The starting design is an antibody Fv directed at a bacterial DUF1491 family protein. Residues are numbered sequentially along each chain.

Target sequence: MSDRLPVHIQIDAVLKKCTESGVFFYVPQRGDPHTGTILLKVSDTKGQCKLLSQMRDMDDNLTWFNVLGADIVADADADSYITQSKNIDPDQWIIEIEDASLQNPFDLG

Starting design: VH: EVQLQQSGVELVRAGSSVKMSCKASGYTFTNFLMNWVKQRPGQGLEWIGYNYPRNGRTTYNEKFKGKTTLTVDKSSNTAYMQLRSLTSEDSAVYFCARAQPFGIAAYLGYWGQGTTLTVSS VL: DIQMTQIPSSLSASLGDRVSISCRASQDVDNFLNWYQQKPDGTIKLLIYFAKFLQSGVPSRFSGSGSGTDYSLTISNLEQEDIATYFCQQDYNLPSTFGGGTKLEIK

Computed backbone of the complex, before any changes:
């Protein structure tokens, strides 16, 4: 079994769980449905967030990385980064989540 | 570890072309923009452009658009820069540099050692 | 194109000193401002990105600050290995552009 799941299937499953849990989300940019990377903002709605990117590592594992070098960053910095990143990679998915606990819904185990 | 190994010193005649290489290792080549930067002796740094290996898309500094061609070979994880119609103004050190995995295009987290180009009359 | 002005162009300081290098952009670059170190052998590495974040493996005596058009790189407790030329770079608009450099010497 060497085929990858299309990334849109992973996204749809996670966002359905967000809906079921009452977790608010936005999808400012839809990317390539099969191979797009994910840029994820998880905001506490109080000016702080995590800004994370999912990419494949050298072993072909999906891995989450802190984008701005810190685990928690200001919303304004994340928003500036997101705005600029849209101009560079139209194939990436951009997803924003509101969650006071700052949990990554894609990486719950 | 991330490594960018550039091709060796080039000594070429004015009016000719040169193609230099940048071999990448230690990361997934198609995930990151490969940038090129020029440094003339005693001068600062000039951004030339980048190539996105996943889809072959290139973006050039307008100053270099007619001078350079940026390409990649995904099978060998190698980026290339060709310079054409060489003049003494092209004598410089040329660096390849990988963008940060999460950054804007010129956010240059890892650099090759540089290729020195000398153009003779 | 956004012009980047670095001052000073050269700097002479003693071991253990604290120094600052200034970078001014011709327009607001919204923290898309990076700092690089070029050693005397010509090798270049990233020190600071997004105005204030330290690249992995860079000593904490390096720090970045500023906003808008005005940015600074500060090196505290200078060491011999800090002999280098330092460049700022904006990554807000294409083409990306660099400052003219600051050559640091230890006297």
């Amino acid at each position: 079994m060497s085929d990858r799941l299309p990334v849109h299937i992973q996204i749809d499953a996670v966002l359905k769980k967000c809906t079921e849990s009452g977790v608010f989300f936005y999808v400012p940019q839809r990317g390539d449905p099969h191979t797009g990377t994910i840029l994820l903002k998880v905001s506490d709605t109080k000016g702080q967030c995590k800004l994370l990117s999912q990419m494949r590592d050298m072993d072909d594992n999906l891995t989450w990385f802190n984008v701005l070098g810190a685990d928690i960053v200001a919303d304004a910095d994340a928003d500036s980064y997101i705005t600029q990143s849209k101009n560079i990679d139209p194939d990436q998915w951009i997803i924003e989540i509101e969650d006071a606990s700052l949990q990554n819904p894609f990486d719950l185990g | 570890e991330v490594q960018l190994q550039q091709s060796g010193v080039e000594l070429v005649r004015a009016g000719s072309s040169v193609k230099m290489s940048c071999k990448a290792s230690g990361y997934t080549f198609t995930n990151f923009l490969m940038n090129w930067v020029k440094q003339r002796p005693g001068q600062g740094l000039e951004w030339i452009g980048y190539n996105y290996p996943r889809n072959g898309r290139t973006t050039y500094n307008e100053k270099f658009k007619g001078k350079t061609t940026l390409t990649v070979d995904k099978s060998s994880n190698t980026a290339y820069m060709q310079l054409r119609s060489l003049t003494s103004e092209d004598s410089a050190v040329y660096f390849c540099a990988r963008a940060q995995p999460f950054g804007i295009a010129a956010y240059l987290g890892y650099w090759g050692q540089g290729t020195t180009l000398t153009v003779s009359s | 194109d956004i012009q980047m002005t670095q001052i000073p162009s050269s700097l002479s300081a003693s071991l253990g000193d604290r120094v600052s290098i200034s970078c001014r952009a011709s327009q607001d670059v919204d923290n898309f401002l990076n700092w690089y170190q070029q050693k005397p052998d010509g090798t270049i590495k990233l020190l600071i990105y997004f105005a204030k974040f330290l690249q992995s493996g860079v000593p904490s005596r390096f720090s970045g600050s500023g906003s808008g058009t005005d940015y600074s790189l500060t090196i505290s407790n200078l060491e011999q290995e800090d002999i280098a030329t330092y460049f700022c770079q904006q990554d807000y608009n294409l083409p990306s552009t660099f400052g003219g450099g600051t050559k640091l010497e230890i006297k």

Heavy-chain F102 rests on target strand residues S53, M55 and F65, while heavy-chain I104 and light-chain F32 meet the target helix around Q84. Light-chain CDR-L2 covers target L68 and forms a salt bridge with D77. All structures and binding effects here are computed and would need experimental confirmation. Each round modifies the template, the best design so far.

Should heavy-chain F32I+F102Q and light-chain F32Y+Y49F be adopted in round 1, the target is predicted to be held far more weakly. No reliable pose emerges. Both heavy-chain phenylalanines lie against target M55 in the template, so losing their rings may strip a hydrophobic patch of its cover.

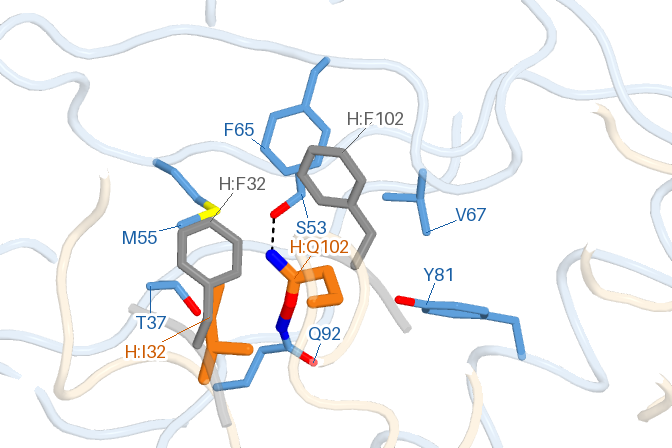
Heavy-chain F102Q and F32I near target M55 and F65, with old side chains gray, new ones orange and target residues blue. In every panel, a dashed line is a polar contact in that particular model; the text follows the consensus of the predictions, so the two can differ.

With heavy-chain F32L and light-chain F50Y+F53Y in round 2, the binder is expected to bind less avidly. The original rings contact target M55, L68 and D77, but the variant's placement is too uncertain to show which change matters.

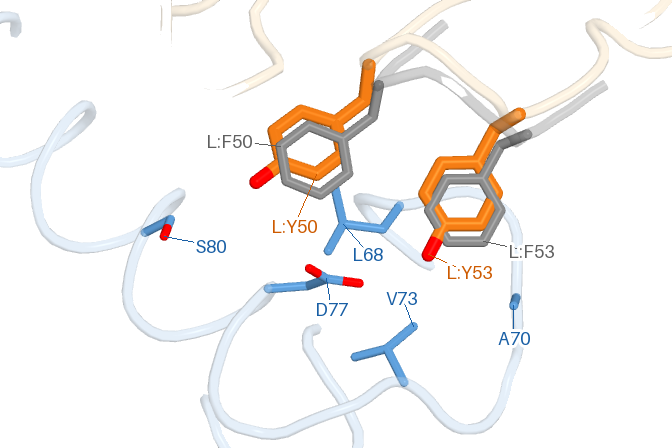
Light-chain F53Y and F50Y near target L68 and D77.

Round 3, heavy-chain I104T with light-chain D30N+F53Y, is predicted to enhance affinity. Light-chain Y53 keeps its contact with target L68, reaches V73 and hydrogen-bonds to D77, which phenylalanine cannot do. This may outweigh the looser helix contact of heavy-chain T104 and the lost bond from light-chain position 30 to target S80. The variant becomes the template.

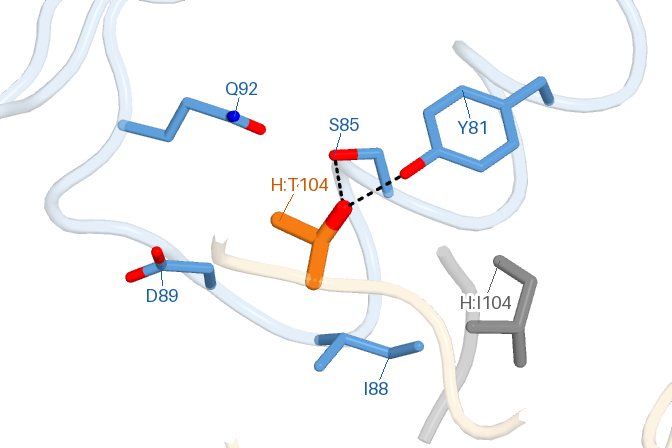
Heavy-chain I104T near target Y81, S85 and I88, with the old binder laid onto the new pose.

Should heavy-chain L33Y+R54G be adopted in round 4, a weaker hold is predicted. The tyrosine gains hydrogen bonds to target D89 and D91, but glycine gives up the salt bridge to D89, and heavy-chain Y52 also leaves that aspartate. These losses seem to outweigh the gains on this acidic loop.

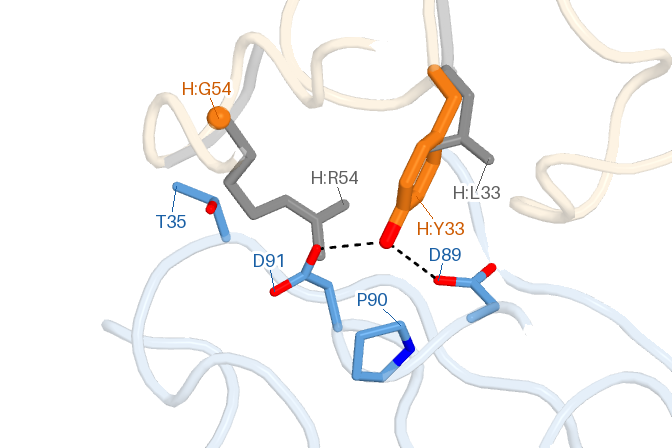
Heavy-chain R54G and L33Y near target D89 and D91, with the old binder laid onto the new pose.

With heavy-chain G103L+T104K and light-chain D91L in round 5, modelled binding is far less avid, and the pose is unresolved. The two small heavy-chain residues only graze the target, around M55 and Y81, yet larger ones may crowd the loop.

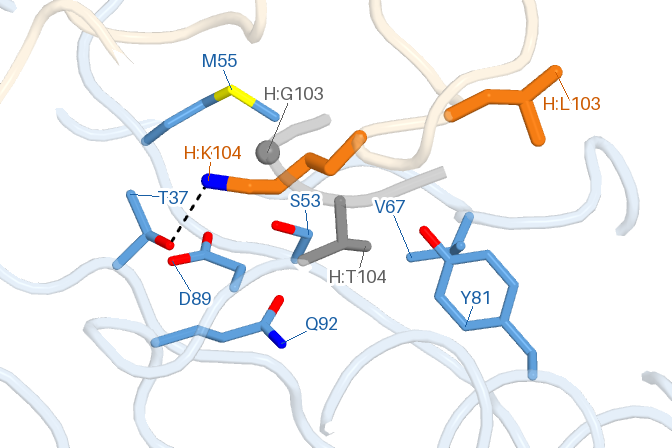
Heavy-chain T104K and G103L near target T37, Y81 and Q92.

Round 6, heavy-chain L33Y+A105I with light-chain F32N+D91Y, is predicted to enhance affinity. The pose shifts, and heavy-chain I105 and light-chain Y91 both settle against target I88, adding nonpolar contact. Heavy-chain Y33 hydrogen-bonds to target D89 as Y52 moves to the T35 backbone, and light-chain N32 trades packing on target S80 for a hydrogen bond. Credit cannot be divided, and all four replacements enter the template.

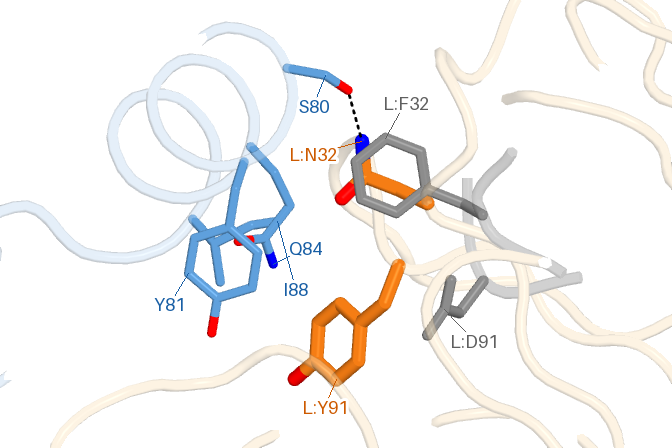
Light-chain F32N and D91Y near target S80, Q84 and I88.

Should heavy-chain N55W and light-chain Y53G be adopted in round 7, the predicted hold is much weaker, with no dependable pose. Tryptophan is probably ill suited to the asparagine's hydrogen bonds with target T35 and D91, and glycine removes the ring covering target L68 and G69.

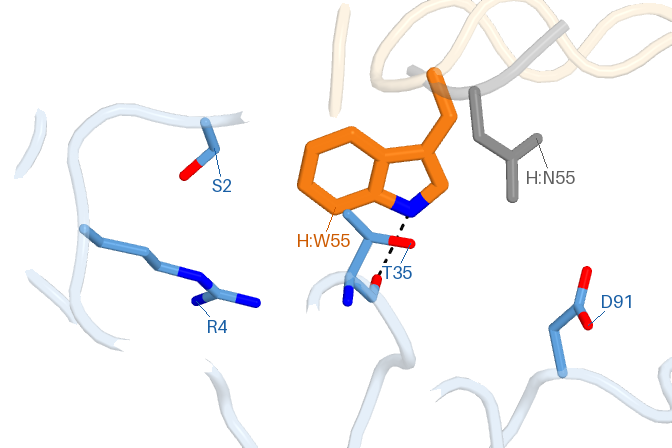
Heavy-chain N55W near target T35 and D91.

With heavy-chain Y33L+P101N and light-chain N30D+Y53F in round 8, the binder is expected to bind far less avidly. Leucine loses target D89, asparagine withdraws from V67, and phenylalanine only brushes L68. Light-chain D30 adds a hydrogen bond to target S80, apparently too little to compensate.

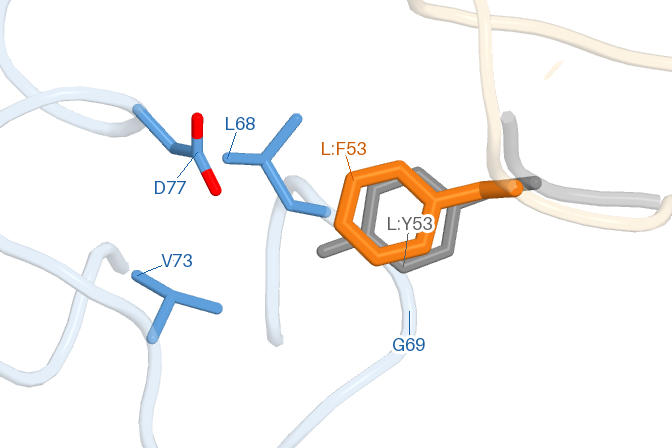
Light-chain Y53F near target L68 and G69.

Round 9, heavy-chain T28F+R57P+F102L with light-chain L94S, is predicted to reduce affinity sharply. The complex cannot be placed reliably. Proline cannot supply the salt bridge to target D91, leucine offers less surface to M55 and F65, and serine removes a nonpolar partner of I88; any of these could contribute.

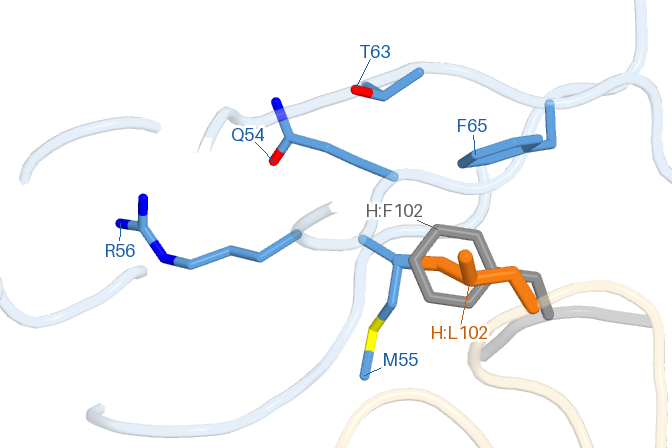
Heavy-chain F102L near target Q54, M55 and F65.

Should heavy-chain F102N and light-chain N32K+Y91E+N93G be adopted in round 10, the computed hold weakens greatly. No clear pose results. Rings that cover target M55, F65 and I88 give way to polar or charged groups, likely poor partners for these hydrophobic residues.

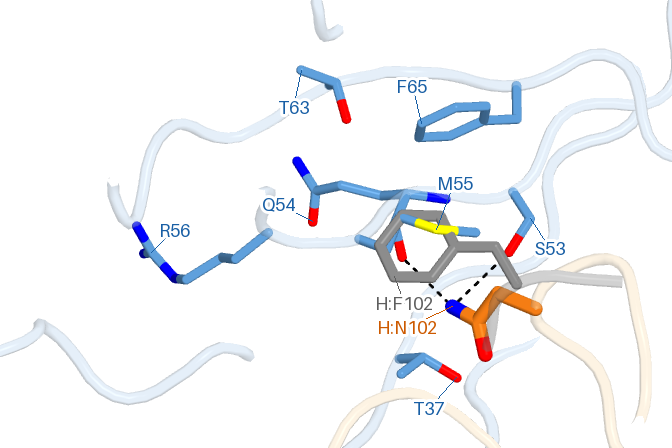
Heavy-chain F102N near target M55 and F65.

With light-chain Y53M+Y92D in round 11, binding is predicted to be less avid. Methionine makes only glancing contact with target L68. Aspartate keeps the backbone hydrogen bond to target N87 but loses the packing on T83 and Q84, suggesting that broad rings suit these surfaces better.

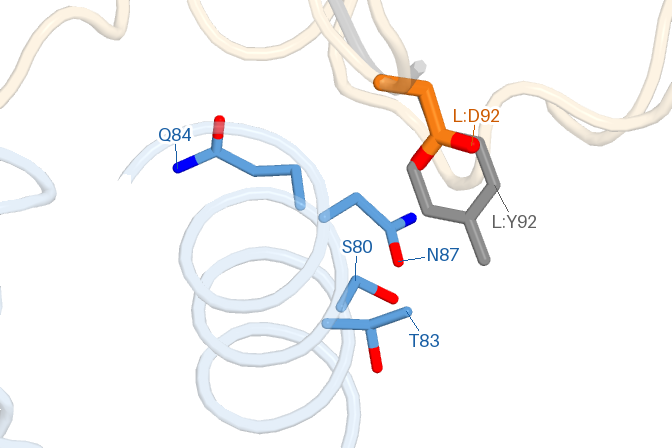
Light-chain Y92D near target T83, Q84 and N87.

Round 12, heavy-chain R54S+G103L+T104K with light-chain N32L, is predicted to reduce affinity markedly. Heavy-chain L103 packs on target V67 and Y81 but forfeits glycine's backbone bonds to T37 and Q92, while heavy-chain K104 turns from target Y81 to T37. Hydrogen bonds from light-chain position 32 to target S80 and heavy-chain N55 to target T35 also disappear. The added packing seems a poor exchange.

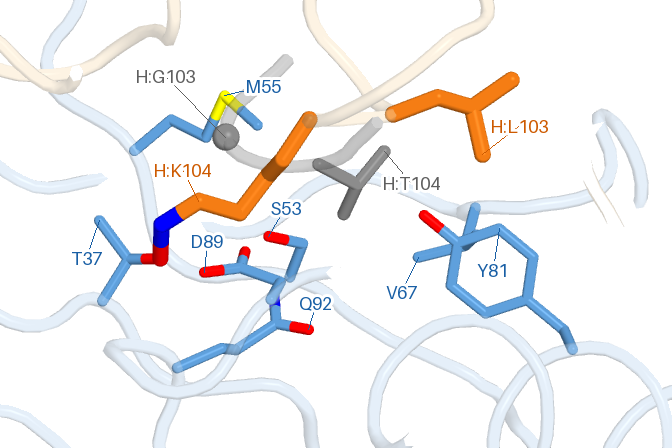
Heavy-chain T104K and G103L near target T37, V67 and Y81.

Should heavy-chain N31L+Y33W and light-chain N32Y+N93L be adopted in round 13, a far weaker hold is expected. The pose is uncertain. Bulkier side chains replace the hydrogen-bonding partners of target D89, S80 and the R56 backbone, and may be unable to reproduce those bonds.

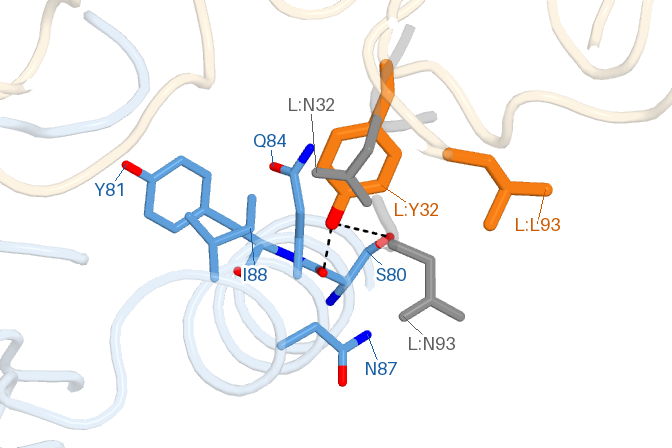
Light-chain N32Y and N93L near target S80, Q84 and N87.

With heavy-chain Y33F+N55F and light-chain Y49F in round 14, modelled binding is much less avid. Light-chain F49 packs on target L68, but heavy-chain F33 loses target D89, and heavy-chain F55 rests on target T35 without bonding to it or D91. The acidic loop appears to need hydrogen-bond donors, which phenylalanine side chains lack.

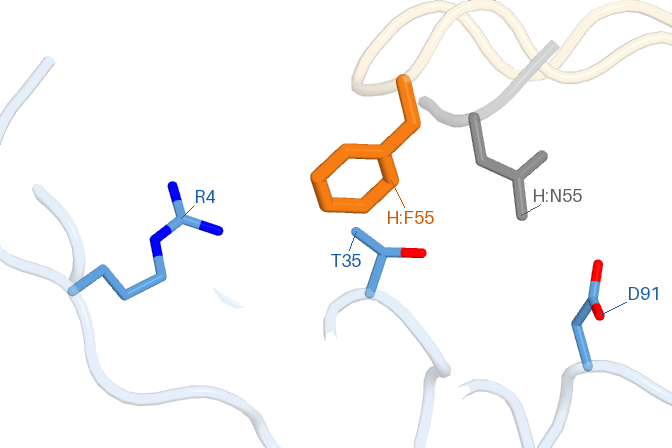
Heavy-chain N55F near target T35 and D91.

Round 15, heavy-chain Y50A+R54H+T104H with light-chain N32L, is predicted to reduce affinity. Heavy-chain H104 hydrogen-bonds to target Y81, S85 and Q92, and heavy-chain H54 to the target T35 backbone. However, alanine loses the bond to the target I88 backbone and leucine the bond to S80, so the contacts alone do not settle why the balance is unfavorable.

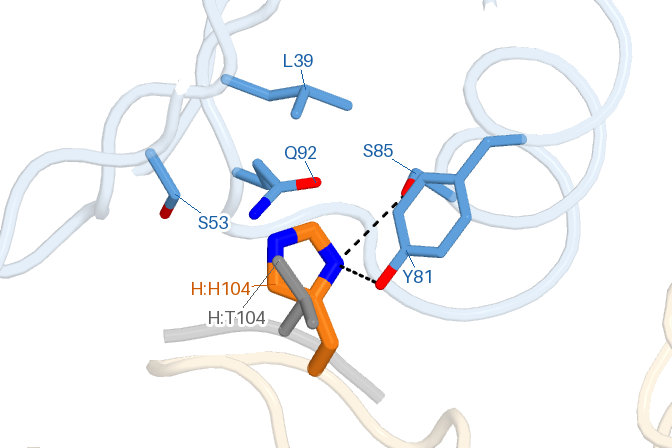
Heavy-chain T104H near target Y81, S85 and Q92.

Should heavy-chain Y33P+T104P and light-chain Y92K be adopted in round 16, the target is predicted to be held more weakly. The prolines give up hydrogen bonds to target D89 and Y81, and lysine loses the packing on T83 and Q84. The pose shifts and CDR-H2 loses bonds to target T35, which new backbone bonds elsewhere apparently do not offset.

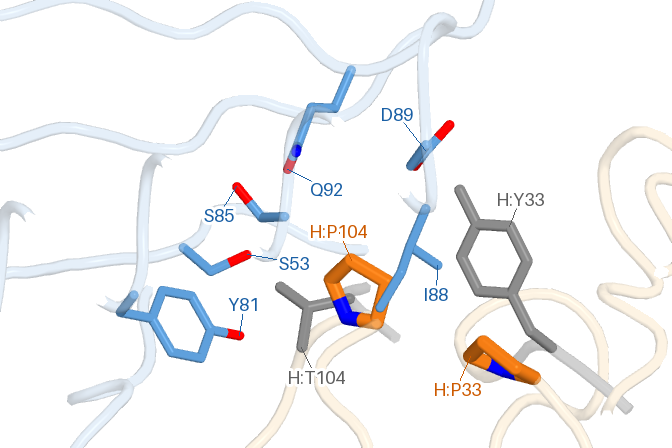
Heavy-chain T104P and Y33P near target Y81, I88 and D89.

With heavy-chain R57I+Y107D and light-chain N93P in round 17, the binder is expected to bind far less avidly, and no convincing pose is found. Isoleucine removes the salt bridge to target D91, and aspartate brings negative charge toward an already acidic surface. Proline may also distort CDR-L3.

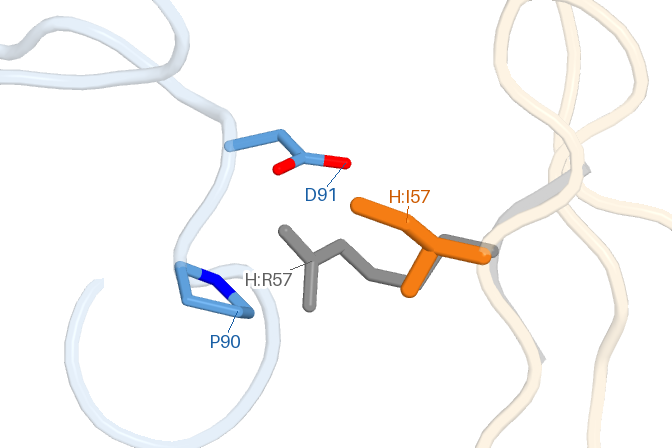
Heavy-chain R57I near target P90 and D91, with the variant laid onto the earlier design's pose.

Round 18, heavy-chain P101G with light-chain S96L, is predicted to enhance affinity. Neither new residue makes lasting contact with the target, and proline's packing on target V67 is lost. Heavy-chain Y107 takes over from T104 against target Y81, and light-chain N32 gains a bond to the target S80 backbone. The benefit may be indirect, through loop flexibility or packing between the antibody chains. Both replacements are kept.

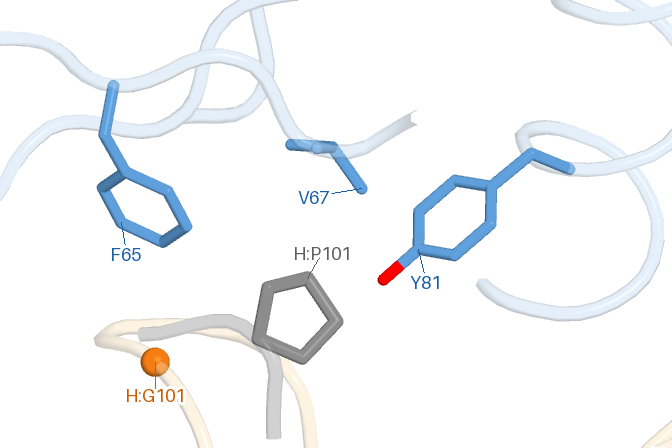
Heavy-chain P101G near target F65, V67 and Y81.

This last template is the best design overall, with a confidently modelled interface and far better predicted binding than the start. It carries heavy-chain L33Y+P101G+I104T+A105I and light-chain D30N+F32N+F53Y+D91Y+S96L.

Final design: VH: EVQLQQSGVELVRAGSSVKMSCKASGYTFTNFYMNWVKQRPGQGLEWIGYNYPRNGRTTYNEKFKGKTTLTVDKSSNTAYMQLRSLTSEDSAVYFCARAQGFGTIAYLGYWGQGTTLTVSS VL: DIQMTQIPSSLSASLGDRVSISCRASQDVNNNLNWYQQKPDGTIKLLIYFAKYLQSGVPSRFSGSGSGTDYSLTISNLEQEDIATYFCQQYYNLPLTFGGGTKLEIK

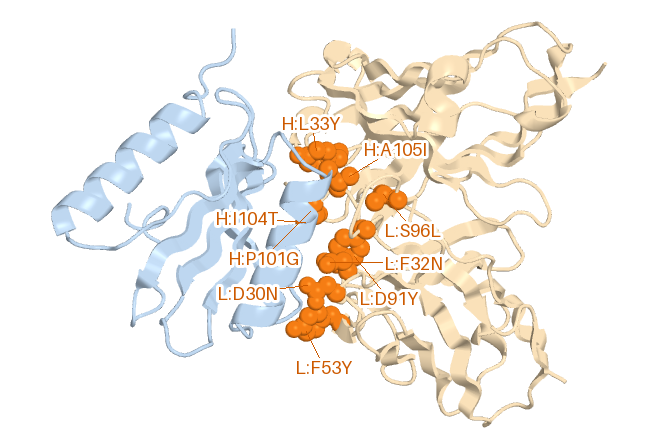
The whole final complex, with the target pale blue, the binder pale orange and side chains that differ from the start as orange spheres.

No replacement is tested alone, so preferences at single positions remain inferences. The predictions favor aromatic cover for the target's exposed nonpolar patches: heavy-chain F32 and F102 on target M55, and light-chain Y49, F50 and Y53 around target L68, beside the salt bridge from light-chain K52 to target D77. Along the target helix, they favor a small polar light-chain N32 at S80, light-chain Y91 and Y92 on the stretch from Y81 to Q84, and hydrophobic heavy-chain I105 and light-chain L94 at I88. Target T35, D89 and D91 are best met by donors and positive charge, supplied by heavy-chain Y33, Y52, N55 and R57.

The predictions disfavor replacing those donors with nonpolar groups, exchanging heavy-chain F102 for a smaller or polar residue, giving up the light-chain tyrosines at 53 and 92, and enlarging heavy-chain G103 and T104 together, where a compact loop appears to fit best.